The target was a bacterial protein, the microcin J25-processing protein McjB C-terminal domain-containing protein, or possibly one domain of it: MRNNVRLSKAQIDQSALALLTFLGQNRHDRTFEYPFGYSYPTNCCESVSLILTYLLEEKYNLKTVEIVKGKKRLKYEFHYWVRVGDLHYDLTAHQFPRRKPIIGALAHPLFFKFPDWEIEKGRDFVERDQVIEAYRHGVIPF

The starting design was a 71-residue minibinder: MPRRDDPNFTKRDAKELMREIRELIEEVERRGIEPSERLQRMIRKFRKEKEPSRAFLFHIRDSLEEFLAEN

Predicted starting complex, target first:
């Protein structure tokens, strides 16, 4: 039982790391039109969160992957990341000074900077079919 | 008009940009030419969200301006 839980998390983490590497290596490739963004890791946290969500749902048949929309109190600034159960995945956290990507962590330090958060339910910003086609054709290593 | 990468982008800046986007949408509707399915989805997202992200606001504005320039 315990080994199966660790293997499942390890597989999800490895897939998230593969996507992280792909996004960094292909930031100037327009495989996905904006919002998939040649500006990675800036200005694309919502789109990257959607991409990761779609891939997790497709590969692992996960039913409840959630996108967290973090909000600042004093500026009009938001940051998006993914939650799978209690585990956080943030493939754009390194846009912020002294921050690293977050892969399968129980805590996300950016909650301090974005204390007013909610679950984002909208999925219109990124076409699921475009992401899944890229995955099935081997364009996105996941 | 605030710039896309302004480190001090405020709620007031966002409200001004949203007002500009509403005016662009009105112009698209006045022309009577149906926008692409992608642009239609962005307009629906814009109308539904109370606090759209800065990245989305600049993206939809650019898309609306491009559509109007071509039509």

The site on the target mixed aromatic residues (Phe36, Tyr76 and Phe125 in loops, Phe78 and Tyr80 on a strand) with charged ones, including Glu46, Lys69, Lys71, Asp124 and Glu127. The binder met it with three helices and their adjoining loops. Every structure and outcome here was computed, and none was confirmed by experiment. Each design was made by changing the best binder so far, called the template, and was compared with it.

The first design changed Arg41 to Pro and His59 to Arg. Arg41, in helix 2, had formed a salt bridge with target Glu127, while His59, in helix 3, grazed target Phe125. It would seem that the pair left predicted affinity lower, and it was dropped. Arg59 lay against target Pro35, Phe36 and Phe125, but the salt bridge was gone, and binder Glu51 came away from target Tyr76 and Phe78. Proline tends to disrupt helices, which made it a plausible cause, though neither change was tested alone.

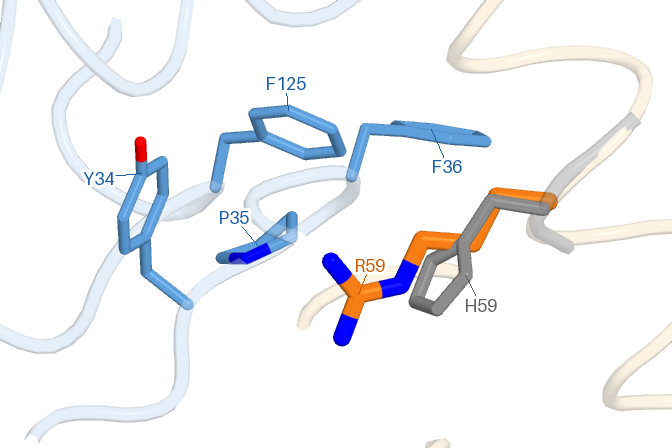
His59 to Arg, with the old side chain in gray, the new one in orange, and target Tyr34, Pro35, Phe36 and Phe125 in blue. In every panel, a dashed line is a polar contact in that particular model; a bond that most other predictions lack is treated as absent in the text.

Next came Thr10 to Ser, in the loop before helix 1, where threonine only brushed target Tyr76. For this variant, binding was expected to be stronger than the template's, and it became the new template. Serine touched Tyr76 just as lightly, and binder Arg41 lost its packing against target Glu127, so the contacts did not explain the gain.

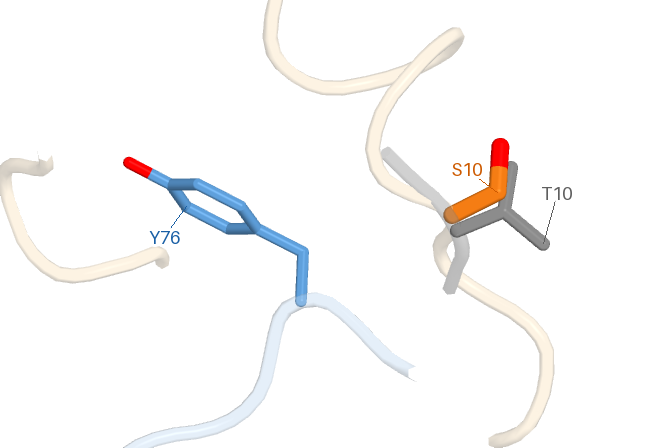
Thr10 to Ser, beside target Tyr76.

Glu51 to Phe altered the loop between helices 2 and 3. The glutamate had made a backbone hydrogen bond to target Lys69, paired with target Lys71 and rested on target Tyr76 and Phe78. Modelled in complex with the target, the variant was seemingly a weaker binder, and it was set aside. Phe51 kept the hydrogen bond and both aromatic contacts but could not pair with Lys71, and binder Lys48 lost its bridge to target Asp124. The ring probably offered too little to repay those charge pairs.

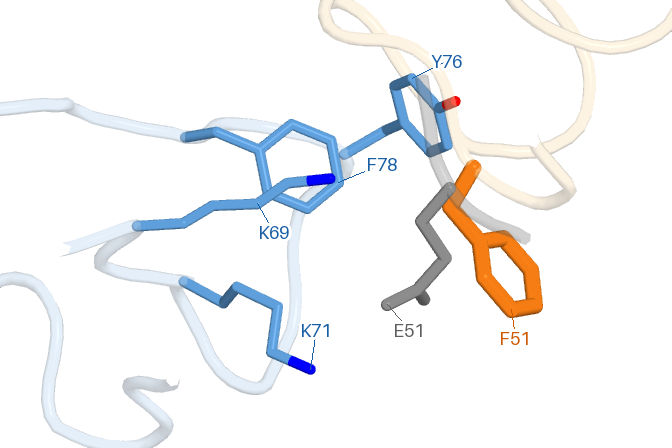
Glu51 to Phe, among target Lys69, Lys71, Tyr76 and Phe78.

In the same loop, Glu49 to Ser replaced an acid lying near two of the target's own, Glu46 and Glu120. The change seemed to hurt predicted binding, so Glu49 stayed. Serine made no lasting contact with the target, although binder Arg41 again packed against target Glu127. Removing an apparent repulsion was no guarantee of improvement, and the contacts left the loss unexplained.

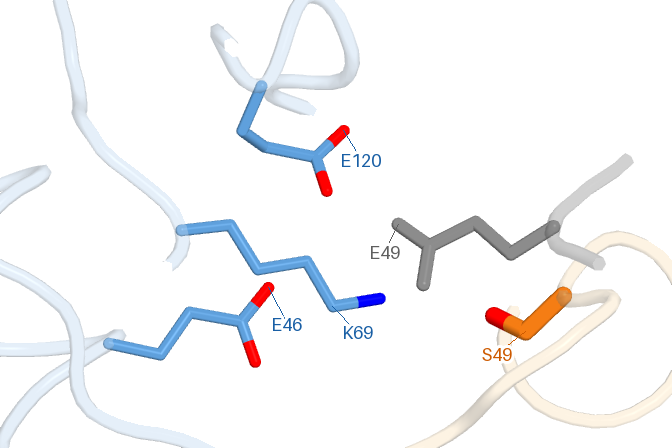
Glu49 to Ser, with target Glu46, Lys69 and Glu120.

Another design combined Ser10 to Tyr with Pro52 to Phe. Both loop residues had met target Tyr76, the serine faintly and the proline through a backbone hydrogen bond. Where these changes were made, predicted affinity fell steeply, and neither was kept. The binder could not be placed reliably on the target, leaving no new contacts to read. Either bulky ring might have disturbed its loop.

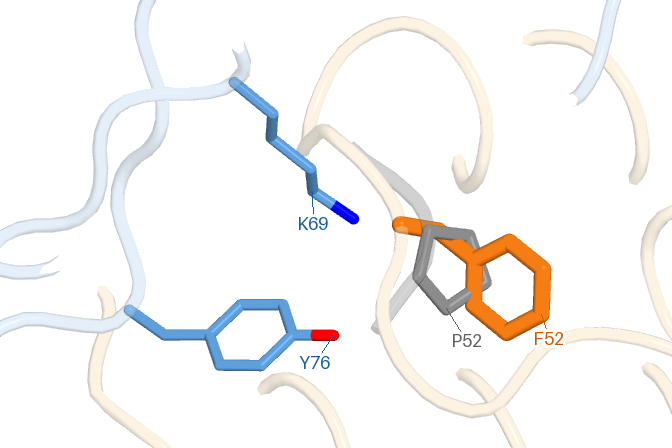
Pro52 to Phe, with target Lys69 and Tyr76.

Lys11 to Glu was then paired with His59 to Arg. Lys11, in helix 1, had leaned on target Tyr76 and hydrogen-bonded to the backbone of target Arg73; His59 had no steady partner in this template. The pair appeared to leave computed affinity lower, and the template stood. Glu11 kept the Tyr76 contact but lost the hydrogen bond, while Arg59 bonded to the backbone of target Tyr34 and packed against Tyr34 and Phe125. Losing a hydrogen-bond donor at position 11 may have mattered, although arginine at 59 could also have been a liability.

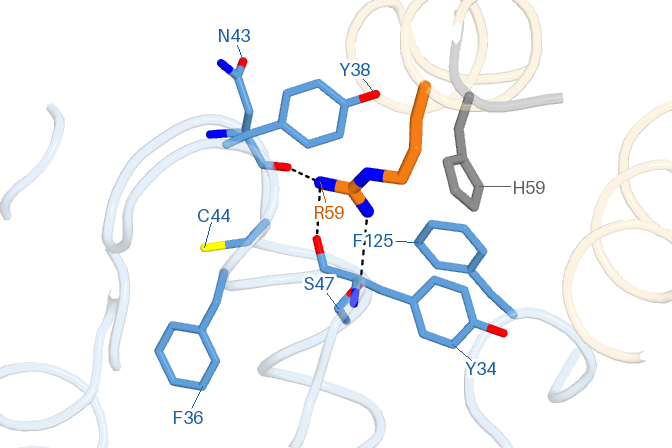
His59 to Arg, with target residues including Tyr34, Phe36, Asn43 and Phe125.

The following design made Lys11 to Phe and Ser53 to Leu. Lys11 had engaged target Arg73 and Tyr76, and Ser53, in the loop before helix 3, had hydrogen-bonded to target Glu46 and touched target Tyr80. For this variant, the expectation was stronger binding than the template's, and both changes were carried forward. Phe11 spread across target Leu74, Lys75 and Tyr76, while Leu53 reached both Phe78 and Tyr80. Burying more nonpolar surface probably outweighed the lost hydrogen bonds, but the credit could not be divided between the changes.

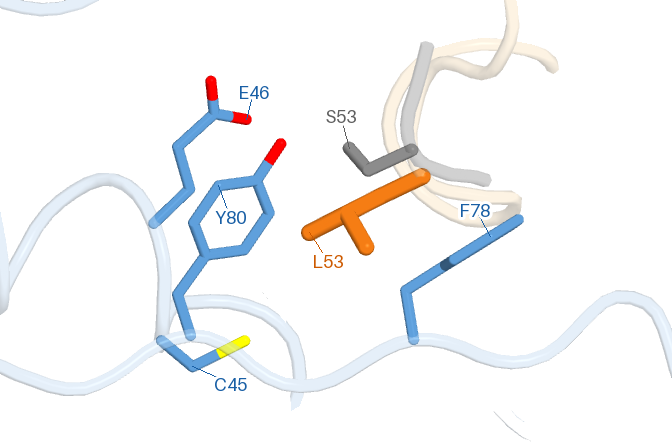
Ser53 to Leu, with target Cys45, Glu46, Phe78 and Tyr80.

Arg4 to Phe came together with Glu49 to Asn. Arg4, in the N-terminal loop, had no regular contact with the target, and Glu49 still sat near target Glu46 and Glu120. In the modelled complex, the variant looked like a weaker binder, and it was discarded. Phe4 found no steady partner, and Asn49 merely skimmed target Lys69 and Tyr80. Taken with the earlier serine, this suggested that a negative charge at 49 was useful, though Phe4 may have contributed.

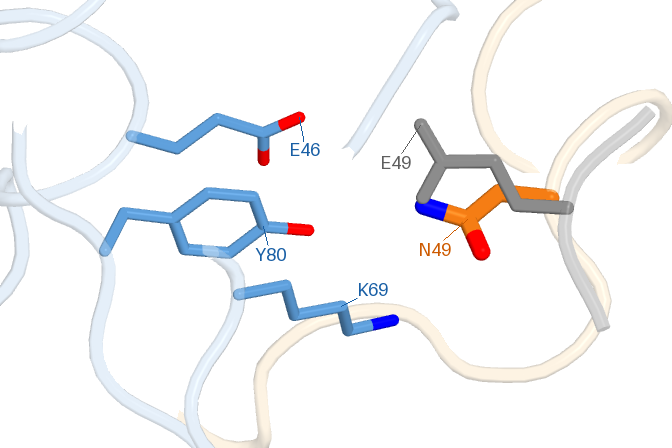
Glu49 to Asn, with target Glu46, Lys69 and Tyr80.

Leu53 to Phe enlarged the side chain resting on target Phe78 and Tyr80. The change seemed to do essentially nothing to predicted binding, so the template kept leucine. Phe53 held both aromatic contacts and added target Asn43 and Cys45, while binder Met18 lost touch with target Tyr76. There was apparently room for a ring here, with gains and losses perhaps cancelling.

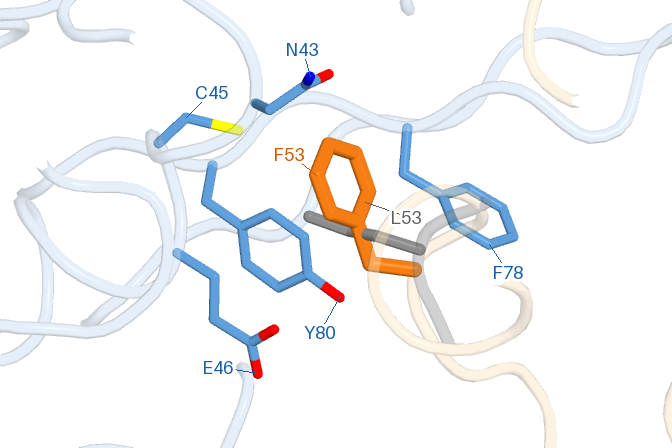
Leu53 to Phe, among target Asn43, Cys45, Glu46, Phe78 and Tyr80.

In helix 3, Phe56 to His was combined with Leu57 to Phe. The old residues had packed against target Phe125 and Tyr76, respectively. With both changes made, computed affinity dropped sharply, and the design was rejected. Each new residue kept its predecessor's partner, and binder Met18 left target Tyr76, which hardly explained so large a fall. Histidine may have been too polar for Phe125, or the larger ring at 57 may have crowded Tyr76.

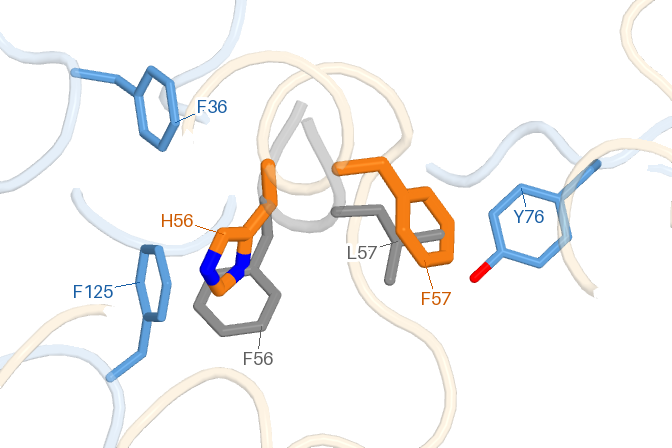
Phe56 to His and Leu57 to Phe, with target Phe36, Tyr76 and Phe125.

Phe11 to Met and Phe56 to Asp replaced rings that had covered target Leu74 through Tyr76 and target Phe125, respectively. It would seem that they left predicted affinity far lower, and neither was retained. Met11 reached only Tyr76, while Asp56 gave up Phe125 and brought a negative charge near target Glu46. Other contacts rearranged: binder Arg38 gained a salt bridge to target Glu33, for example, while binder Ala55 and His59 left target Phe36. Lost aromatic packing and charge repulsion were both likely costs.

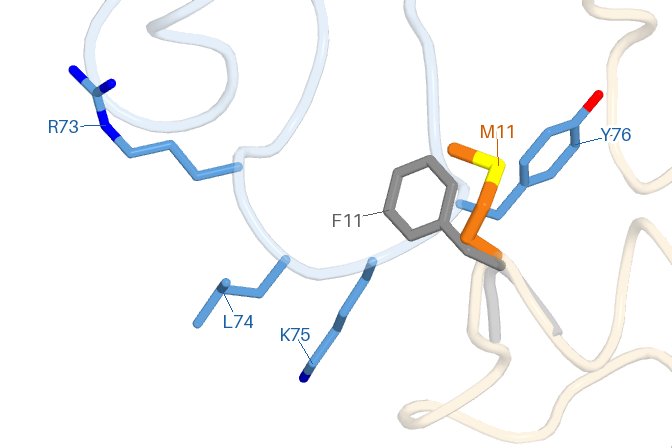
Phe11 to Met, beside target Arg73, Leu74, Lys75 and Tyr76.

The next design carried Arg4 to Lys and Phe11 to His. Arg4 had lacked a steady partner, whereas Phe11 lay across target Leu74, Lys75 and Tyr76. Binding was expected to be on par with the template's, which stayed in place. Lys4 remained unengaged. His11 packed against Lys75 and Tyr76 and hydrogen-bonded to the Lys75 backbone, so a polar ring could apparently serve here, its new bond perhaps making up for the Leu74 contact.

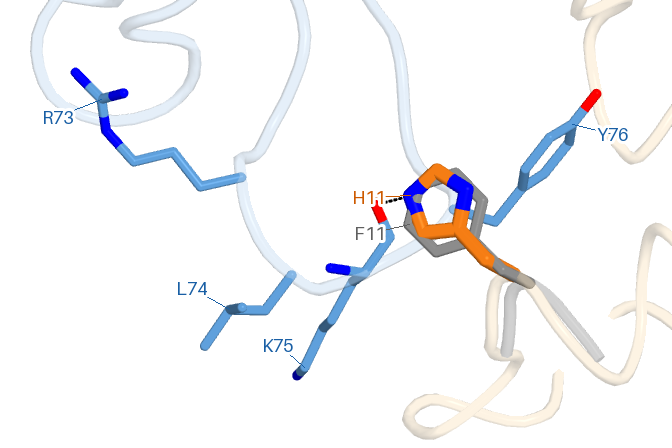
Phe11 to His, beside target Arg73, Leu74, Lys75 and Tyr76.

Ser10 to Met was tried alongside Glu51 to Phe. Ser10 had grazed target Tyr76, and Glu51 had engaged target Lys69, Lys71, Tyr76 and Phe78. Modelled with the target, this variant was seemingly a much weaker binder, and it went no further. No dependable binding arrangement emerged. Phe51 had already been unfavorable alone on an earlier template, and Met10 may have compounded the loss.

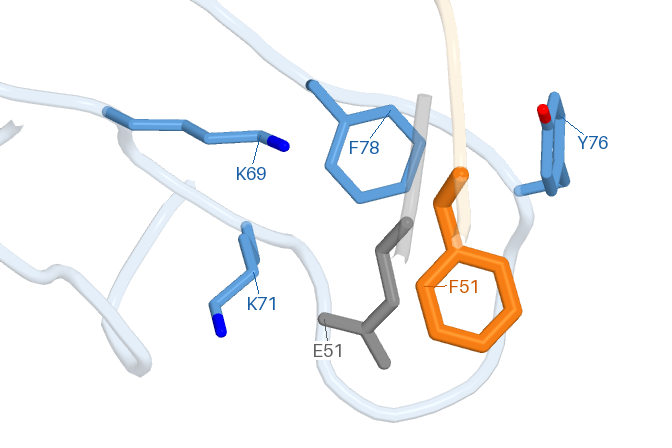
Glu51 to Phe, with target Lys69, Lys71, Tyr76 and Phe78.

Pro52 to His changed only the loop residue whose backbone hydrogen-bonded to target Tyr76. The change seemed to hurt predicted binding badly, and proline was retained. The variant's position on the target was too uncertain for contacts to be assigned. Because proline restricts backbone rotation, it may have held the loop in a shape that presented binder Glu51 and Leu53 to the target.

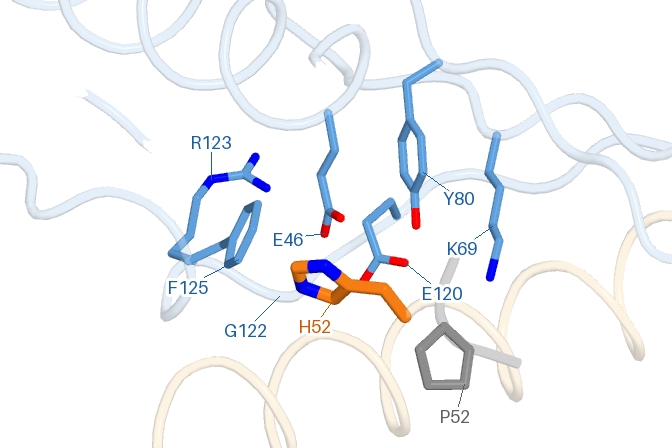
Pro52 to His, laid onto the template's pose, with target residues including Glu46, Lys69, Tyr80 and Glu120.

Leu53 to Ser was joined by Ala55 to Asp. Leu53 had sat on target Phe78 and Tyr80, and Ala55, in helix 3, on target Phe36 and Asn43. Where both were changed, predicted affinity declined, and the template was kept. The binder shifted on the target. Ser53 regained its hydrogen bond to target Glu46 but lost Phe78, and Asp55 held only Asn43. Binder Met18 and Glu51 also left target Tyr76, and binder His59 left Phe36. The polar replacements probably suited this aromatic surface less well, though their effects could not be separated.

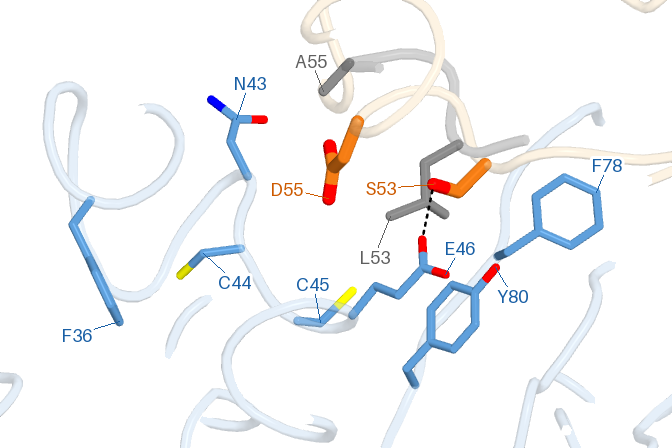
Leu53 to Ser and Ala55 to Asp, with target residues including Phe36, Asn43, Glu46, Phe78 and Tyr80.

Arg4 to Asp and Phe9 to Ile both fell in the N-terminal loop, where Arg4 had no stable contact and Phe9 rested on target Tyr76. They appeared to leave modelled affinity lower, and were not adopted. Asp4 brushed target Thr42 and Asn43, while Ile9 still packed against Tyr76 and made a backbone-to-backbone hydrogen bond with it. However, binder Pro7 lost its backbone bond to target Lys75, and binder Ala55 left target Phe36, suggesting that the loop had settled less favorably.

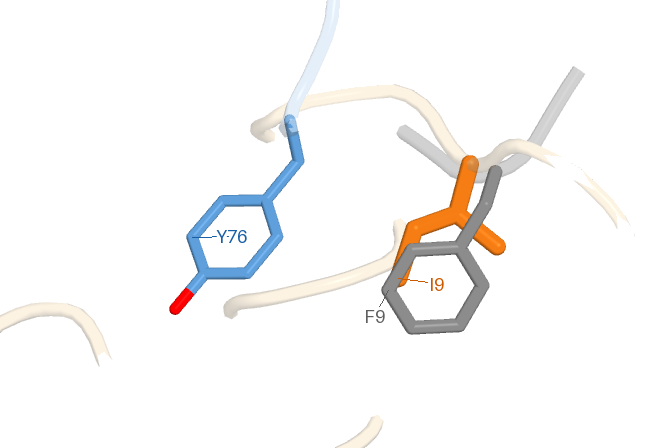
Phe9 to Ile, beside target Tyr76.

Lys45 to Arg exchanged one positive residue for another in helix 2, where lysine had paired with target Glu46 and lain against target Phe125. For this variant, binding was expected to be weaker than the template's, so lysine stayed. Arg45 preserved the salt bridge but lost Phe125, and binder Glu51 lost its packing against target Tyr76. Lysine's hydrocarbon stem probably mattered along with its charge.

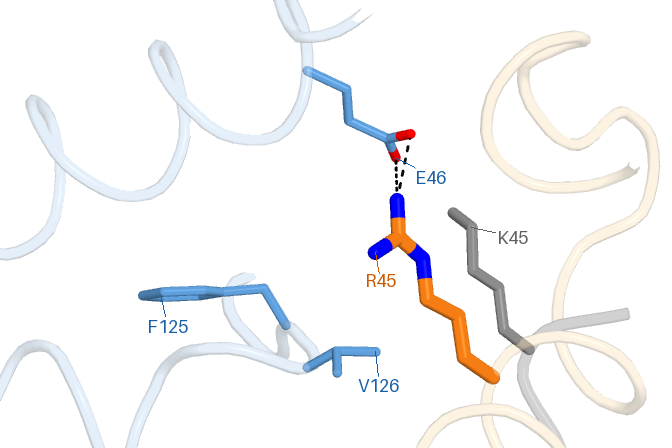
Lys45 to Arg, with target Glu46, Phe125 and Val126.

Pro52 to Phe was then made alone, at the position whose backbone had bonded to target Tyr76. Modelled in complex, the variant was seemingly a far weaker binder, and it was dropped. It found no convincing placement on the target. With histidine behaving alike, the loop likely needed proline's rigidity, its compactness, or both.

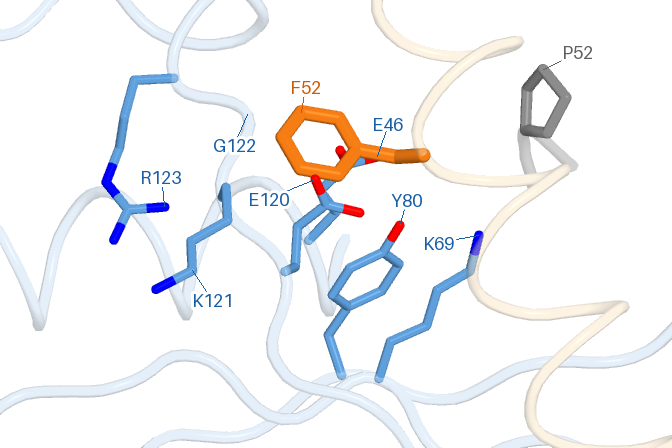
Pro52 to Phe, laid onto the template's pose, with target residues including Glu46, Lys69, Tyr80 and Glu120.

Lys48 to Arg was combined with Glu49 to Asp. Lys48, at the end of helix 2, had formed a salt bridge with target Asp124, and Glu49 had lain near target Glu46 and Glu120. The changes seemed to help predicted binding, and both entered the template. Arg48 maintained the Asp124 bridge. Asp49 remained near Glu46, but was no longer close to Glu120 and now paired with target Lys69. The shorter acid may have placed its charge better, although Arg48 could have shared in the gain.

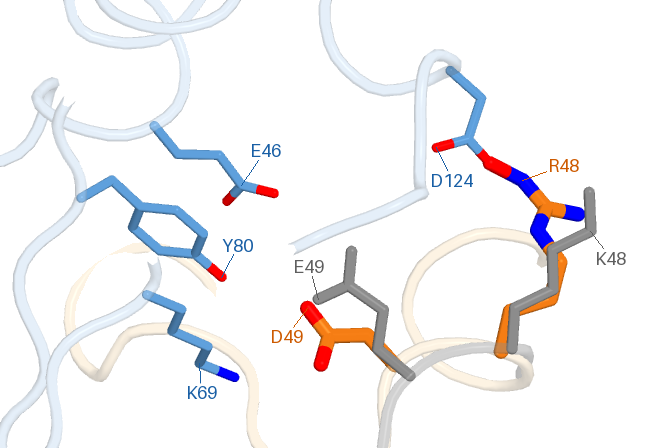
Lys48 to Arg and Glu49 to Asp, with target Glu46, Lys69, Tyr80 and Asp124.

That design was the best overall and was predicted to bind far better than the start, with a confidently modelled interface. It carried Thr10 to Ser, Lys11 to Phe, Lys48 to Arg, Glu49 to Asp and Ser53 to Leu: MPRRDDPNFSFRDAKELMREIRELIEEVERRGIEPSERLQRMIRKFRRDKEPLRAFLFHIRDSLEEFLAEN

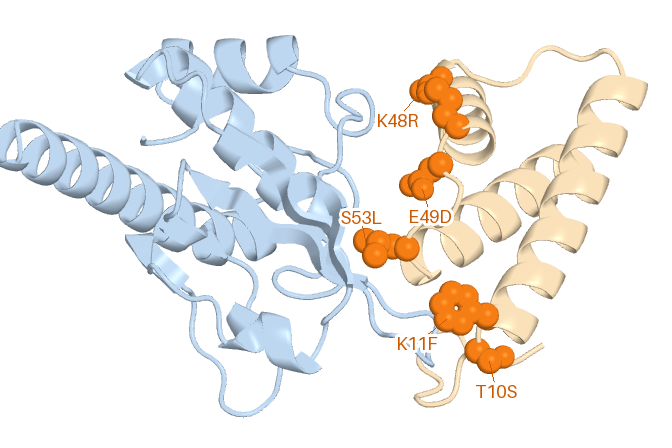
The whole final complex, with the target in pale blue, the binder in pale orange and the side chains that differ from the start as orange spheres.

Taken together, the predictions favored a binder that covered the target's aromatic residues with largely nonpolar side chains. Binder Phe9, Phe11, Ala14, Met18 and Leu57 gathered around target Tyr76, and a ring, either Phe or His, suited position 11. Leu or Phe at 53 covered target Phe78 and Tyr80, binder Phe56 met target Phe125, and binder Ala55 and His59 met target Phe36. The predictions also favored proline at 52 and a small serine at 10.

Around this packing, they favored well-placed charges: binder Arg41, Lys45 and Arg48 opposite target Glu127, Glu46 and Asp124, and binder Asp49 and Glu51 opposite target Lys69 and Lys71. The clearest things to avoid were an aromatic ring at 52, Phe at 51, Ser at 49 and even the conservative Arg at 45. Designs with Pro at 41, Asp at 55, His or Asp at 56, or Arg at 59 were also predicted to bind more weakly, though each carried a second change that could have shared the blame.